Biochemist: The target is a DUF86 domain-containing protein from a Dehalococcoidia bacterium, possibly just one domain: MSIRPDAVQLLDHMAEATELITHWTADRTLEGYLRDIYLRSAVERQFIIIGEAMNLLREVEPSAENRISEYRSIISFRNVLVHEFFQVDDSRVWNTVKEHLPTLHGEVAELIREYER

The starting binder is a nanobody, numbered sequentially rather than by an antibody scheme: QVQLVESGGGLVQAGGSLRLSCAVSGRIGRISAMGWFRQAPGKEREFVATIRLGIGSILYADSVKGRFTISRDTAKNMVFLQMNSLKIEDTALYYCAVLIVGLDPSPTGASDYDYWGQGTQVTVSS

Where do they meet?

Structural biologist: On a helical surface with acidic D12, E16, E19 and E116, plus H23 and a patch around H105, A109 and R113. The nanobody brings arginines from CDR1 and CDR2 to the acids, and hydrophobic CDR3 residues to the patch. Every structure and outcome here is computed, not measured.

Biochemist: What does the substitution G102L do? That CDR3 glycine hydrogen-bonds through its backbone to target E19.

Structural biologist: It ranks far worse than the start, and the complex cannot be modelled reliably. There is probably no room for leucine where the loop approaches the helix so closely.

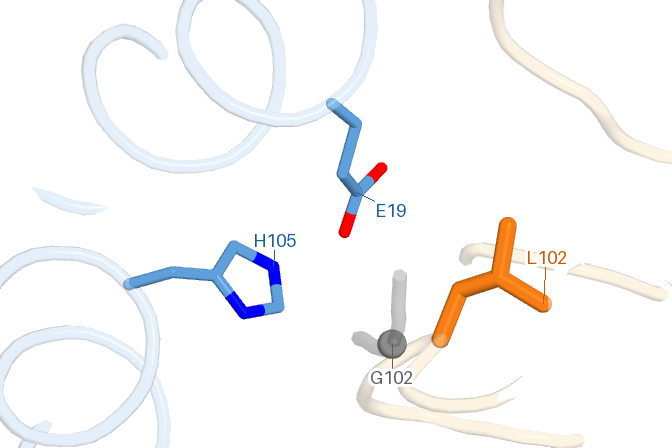
G102L near target E19 and H105, with the old side chain gray, the new one orange and target residues blue. Throughout, dashed lines are the polar contacts of just the one model drawn; the text counts only contacts that most of the models share.

Biochemist: Take R52E, V101A, D104T and P105I. Binder R52 forms a salt bridge with target E19, and V101 rests on target A109, I112 and R113. Binder R52, P105 and, faintly, D104 meet target H23.

Structural biologist: This candidate scores far below the start, with no dependable binding geometry. An acid facing E19 and a trimmed hydrophobic contact are both plausible causes.

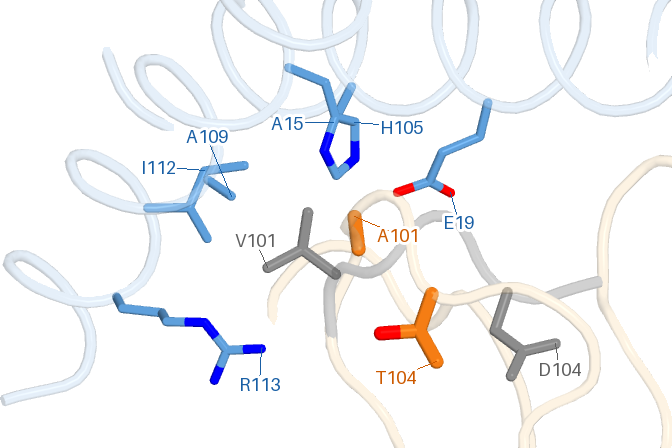
V101A and D104T overlaid on the earlier pose, near target E19, H105, A109, I112 and R113.

Biochemist: And R52Q, I100V, G102D and D114E? Binder R52 and G102 engage target E19, I100 leans on target E116, and D114 pairs with target R113.

Structural biologist: Predicted affinity is far lower, and the placement is uncertain. Removing a positive charge and adding a negative one near E19 could create repulsion, though no substitution is isolated.

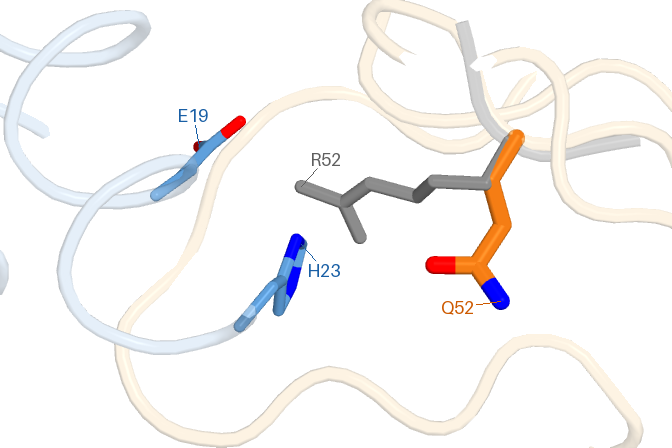
R52Q overlaid on the earlier pose, beside target E19 and H23.

Biochemist: How about R52S, I55L and G109P? In CDR2, R52 pairs with target E19 and joins I55 against target H23. Binder G109 has no consistent contact.

Structural biologist: The set is predicted to be very harmful, leaving no trustworthy complex. Serine cannot replace arginine's reach or charge, and proline may also distort CDR3.

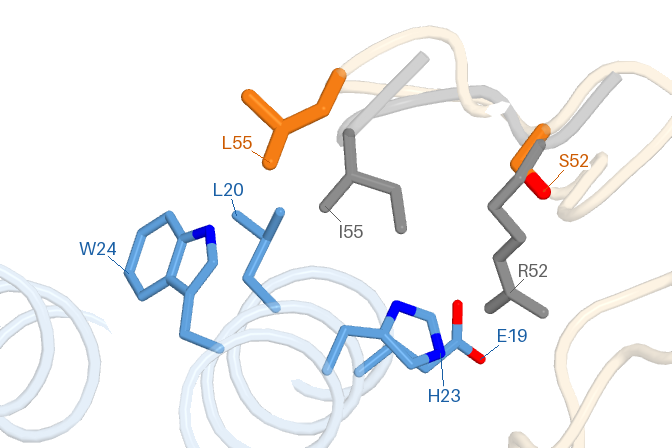
I55L and R52S overlaid on the earlier pose, near target E19, L20, H23 and W24.

Biochemist: What about G29P, R30W and R52D? Binder G29 grazes target D12, R30 bridges target E16 and E19, and R52 also pairs with E19.

Structural biologist: It ranks far worse, again without a credible pose. Both arginines facing E19 are gone, which likely spoils the charge match. The start remains the best design so far.

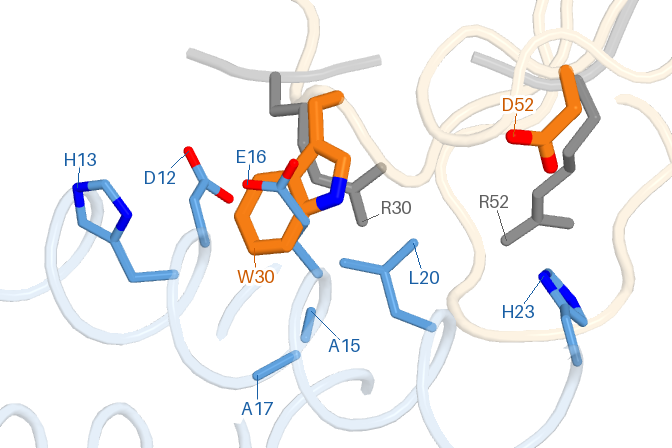
R30W and R52D overlaid on the earlier pose, near target D12, E16, L20 and H23.

Biochemist: Suppose G29S is made alone, at that light contact with target D12.

Structural biologist: It is predicted to be harmless, ranking about level, and is not kept. The serine hydrogen-bonds to target D12 and E116, but binder R27 loses its salt bridges to both. The exchange may simply cancel out.

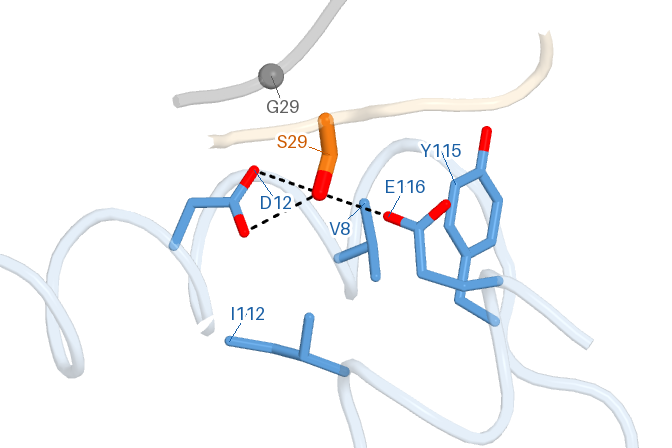
G29S among target V8, D12, I112, Y115 and E116.

Biochemist: And S32L, replacing a CDR1 serine that hydrogen-bonds to target E19?

Structural biologist: That scores below the start. The leucine lies against E19, while binder R52 loses its E19 salt bridge, and both R52 and L103 lose interactions with target H23. The extra bulk seems to crowd out useful neighbours.

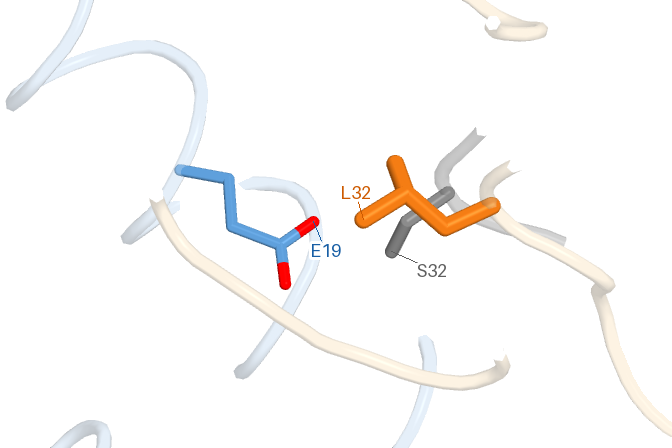
S32L beside target E19.

Biochemist: Consider G29S, I55Y, G102S and D112E. Binder G29 skims target D12, I55 meets target H23, and G102 bonds to target E19. Binder D112 has no regular partner.

Structural biologist: This candidate ranks better and becomes the best design so far, carrying all four forward. Binder Y55 covers target L20 as well as H23, S102 keeps the backbone bond, and E112 stays unengaged. Binder S29 bonds to target D12, while R27 trades its salt bridges for contact with target Y115, including a bond to its backbone. The broader aromatic surface at 55 may help, but credit cannot be assigned.

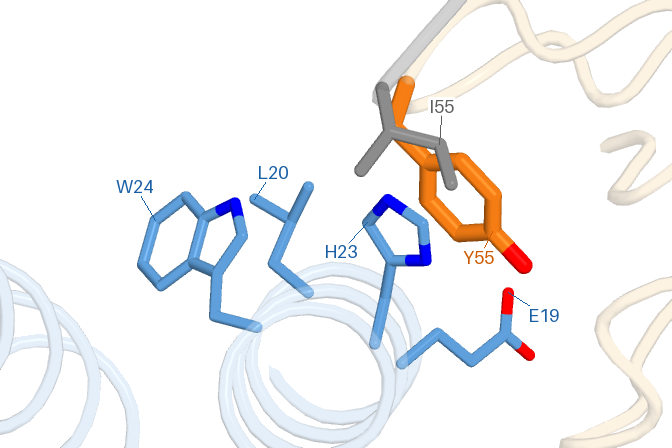
I55Y near target E19, L20, H23 and W24.

Biochemist: From there, what of R27H, I28F, S102T and L103M? Binder R27 holds target Y115, I28 brushes target E116, S102 bonds to target E19, and L103 nestles among target E19, T22 and H105.

Structural biologist: Predicted affinity is far lower than for the best design so far. Binder H27 loses target Y115, F28 adds little, and T102 keeps its bond. Binder M103 exchanges target E19 for P102. Lost reach at 27 or altered fit at 103 could be responsible.

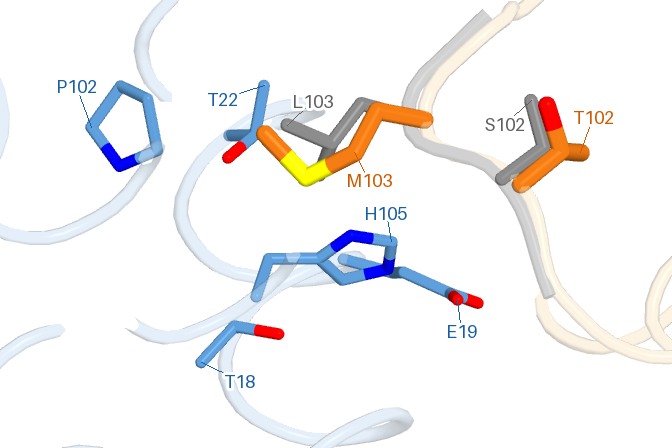
L103M and S102T near target T18, E19, T22, P102 and H105.

Biochemist: Then I28T, I100L and D114W? Binder I28 is marginal at target E116, I100 touches target R113 and E116, and D114 pairs with R113.

Structural biologist: They score far below the best design so far. Binder T28 disengages and L100 retains only target E116. The tryptophan spreads over target I112, R113 and E116, but the salt bridge disappears, as does binder V101's backbone bond to R113. Added surface apparently fails to compensate.

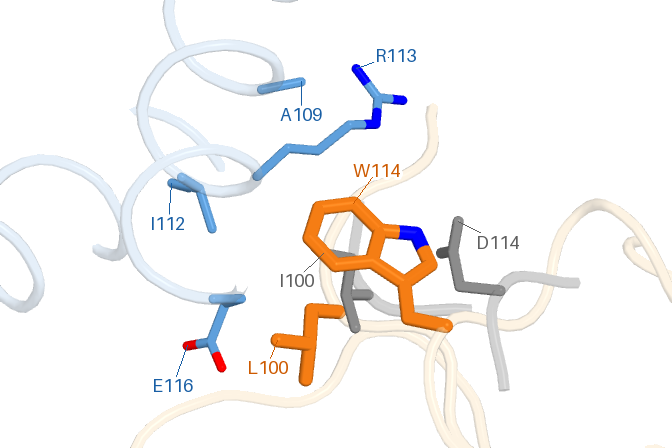
D114W and I100L near target A109, I112, R113 and E116.

Biochemist: What happens with S32A, at the serine bonded to target E19?

Structural biologist: It is predicted to be helpful and joins the best design so far. Alanine only grazes E19, and no other contact changes. Given the leucine result, small size seems to matter more here than the hydrogen bond, although the contacts do not explain the gain.

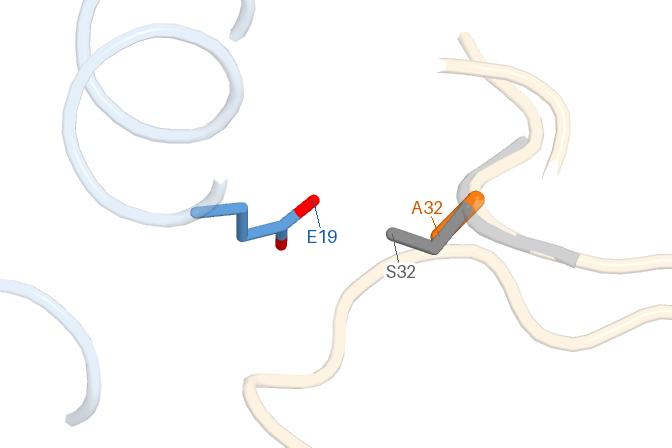
S32A beside target E19.

Biochemist: How do I28L, S29R and Y115F fare? Binder I28 brushes target E116, and S29 contacts target V8, D12 and E116. The binder's own Y115 hydrogen-bonds to target E116.

Structural biologist: The candidate ranks worse. Binder R29 forms salt bridges with target D12 and E116, but R27 loses its hold on target Y115. Binder L28 remains marginal, and F115 lacks the hydroxyl for its bond. Those losses may outweigh the new charge pairs.

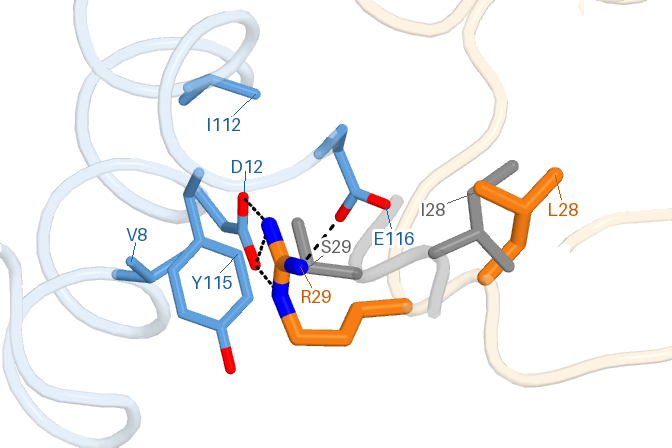
S29R and I28L near target V8, D12, I112, Y115 and E116.

Biochemist: And R27E, R30S and L103G? Binder R27 holds target Y115, R30 bridges target E16 and E19, and L103 sits against target E19, T22 and H105.

Structural biologist: Together they are predicted to be very harmful, and no convincing arrangement emerges. CDR1 probably suits the acidic surface poorly without those arginines, while glycine strips away a hydrophobic anchor.

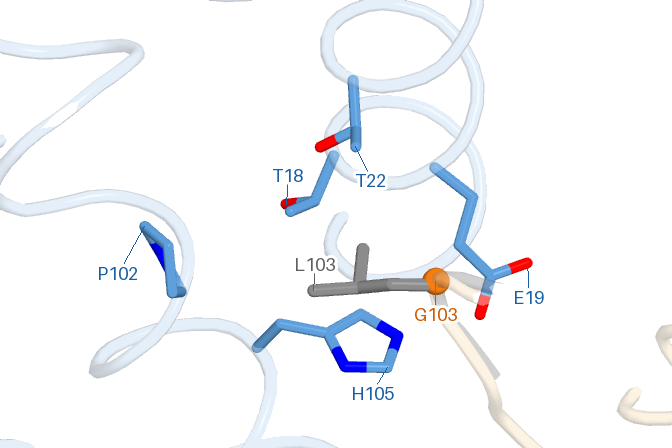
L103G overlaid on the earlier pose, near target T18, E19, T22, P102 and H105.

Biochemist: What about I100Y alone, where isoleucine lies against target R113 and E116?

Structural biologist: Predicted affinity is lower. The tyrosine touches only E116. Binder R30 loses its salt bridge to target E16, and S29 its backbone bond to E116. A large ring here may nudge CDR1 out of position.

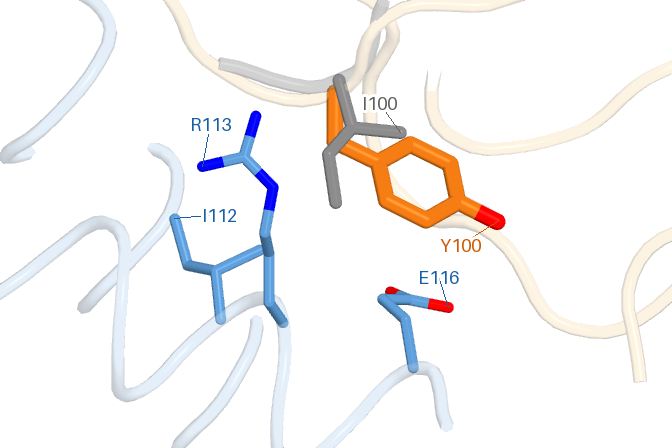
I100Y near target I112, R113 and E116.

Biochemist: Take R27Q, S29R and L103F. Binder R27 holds target Y115, S29 contacts target V8, D12 and E116, and L103 meets target E19, T22 and H105.

Structural biologist: This ranks far worse. Binder R29 pairs with target D12 and E116, and F103 extends to target T18, L101 and P102. However, binder Q27 disengages, R30 loses its bridge to target E16, and V101 leaves target H105. The larger residues may displace established contacts.

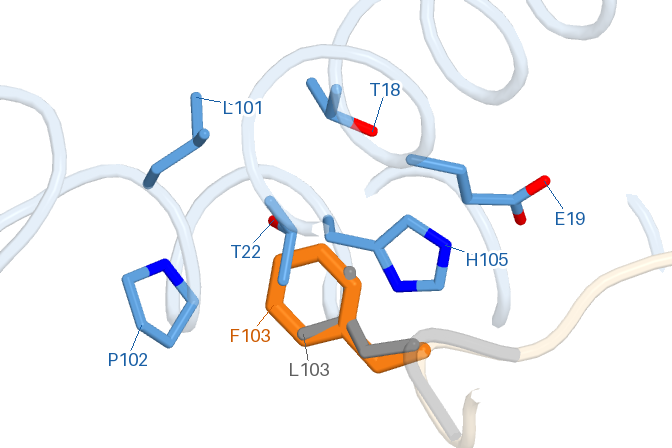
L103F among target T18, E19, T22, L101, P102 and H105.

Biochemist: And L53W, I100S and S111D? Of these binder residues, only I100 consistently touches the target, at R113 and E116.

Structural biologist: The candidate scores above the best design so far and replaces it, keeping all three. Binder S100 hydrogen-bonds to target E116, which R27 now also touches, although S29 loses its backbone bond there. A small hydroxyl plausibly suits that acid. Binder W53 and D111 make no lasting contact, but could contribute indirectly.

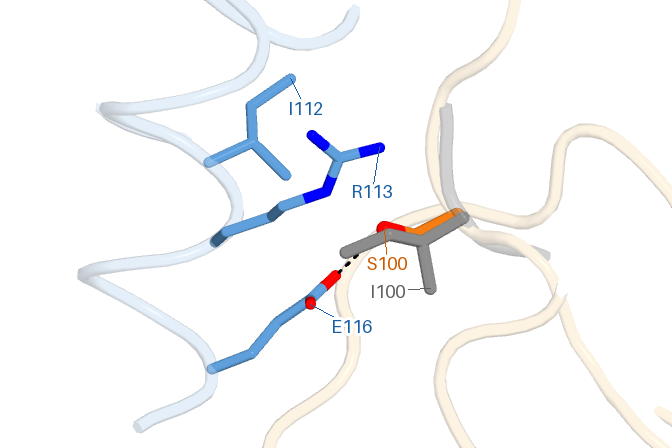
I100S near target I112, R113 and E116.

Biochemist: What does S100N do, replacing the serine bonded to target E116?

Structural biologist: Predicted affinity is far lower. Asparagine keeps the hydrogen bond and binder S29 gains one to E116, but binder R27 and Y115 no longer press against that residue. The larger amide may disturb their fit, though the contacts only partly explain so large a drop.

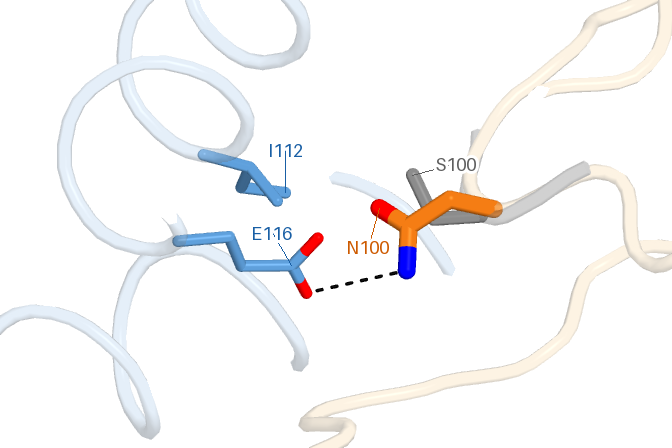
S100N near target I112 and E116.

Biochemist: Which design is best overall?

Structural biologist: The one carrying G29S, S32A, L53W, I55Y, I100S, G102S, S111D and D112E. It ranks far better than the start, with a confidently predicted interface: QVQLVESGGGLVQAGGSLRLSCAVSGRISRIAAMGWFRQAPGKEREFVATIRWGYGSILYADSVKGRFTISRDTAKNMVFLQMNSLKIEDTALYYCAVLSVSLDPSPTGADEYDYWGQGTQVTVSS

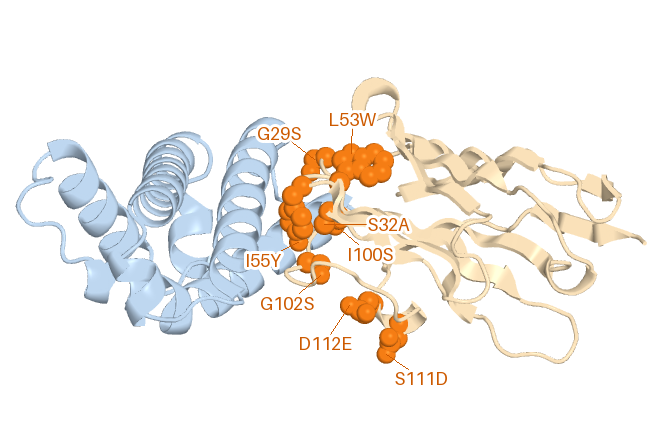
The final complex, with the target pale blue, the binder pale orange and side chains differing from the start as orange spheres.

Biochemist: So what does this target want from a binder?

Structural biologist: The predictions favor positive charge facing its acids: binder R30 at target E16 and E19, and R52 at E19. They also favor keeping binder R27 against target Y115, and D114 paired with target R113. Hydrophobic contact comes from binder V101 near target H105 and A109, L103 near target T22, and Y55 on target H23. These positions change only in groups, so their individual importance is inferred.

Small side chains are favored around those anchors: alanine at binder 32, glycine or serine at 102, and serine at 100, which joins binder Y115 in bonding to target E116. Serine also fits at 29, facing target D12. The predictions argue against leucine at 32 or 102, tyrosine or asparagine at 100, and, less directly, acids facing target E19 or new contacts that displace existing ones.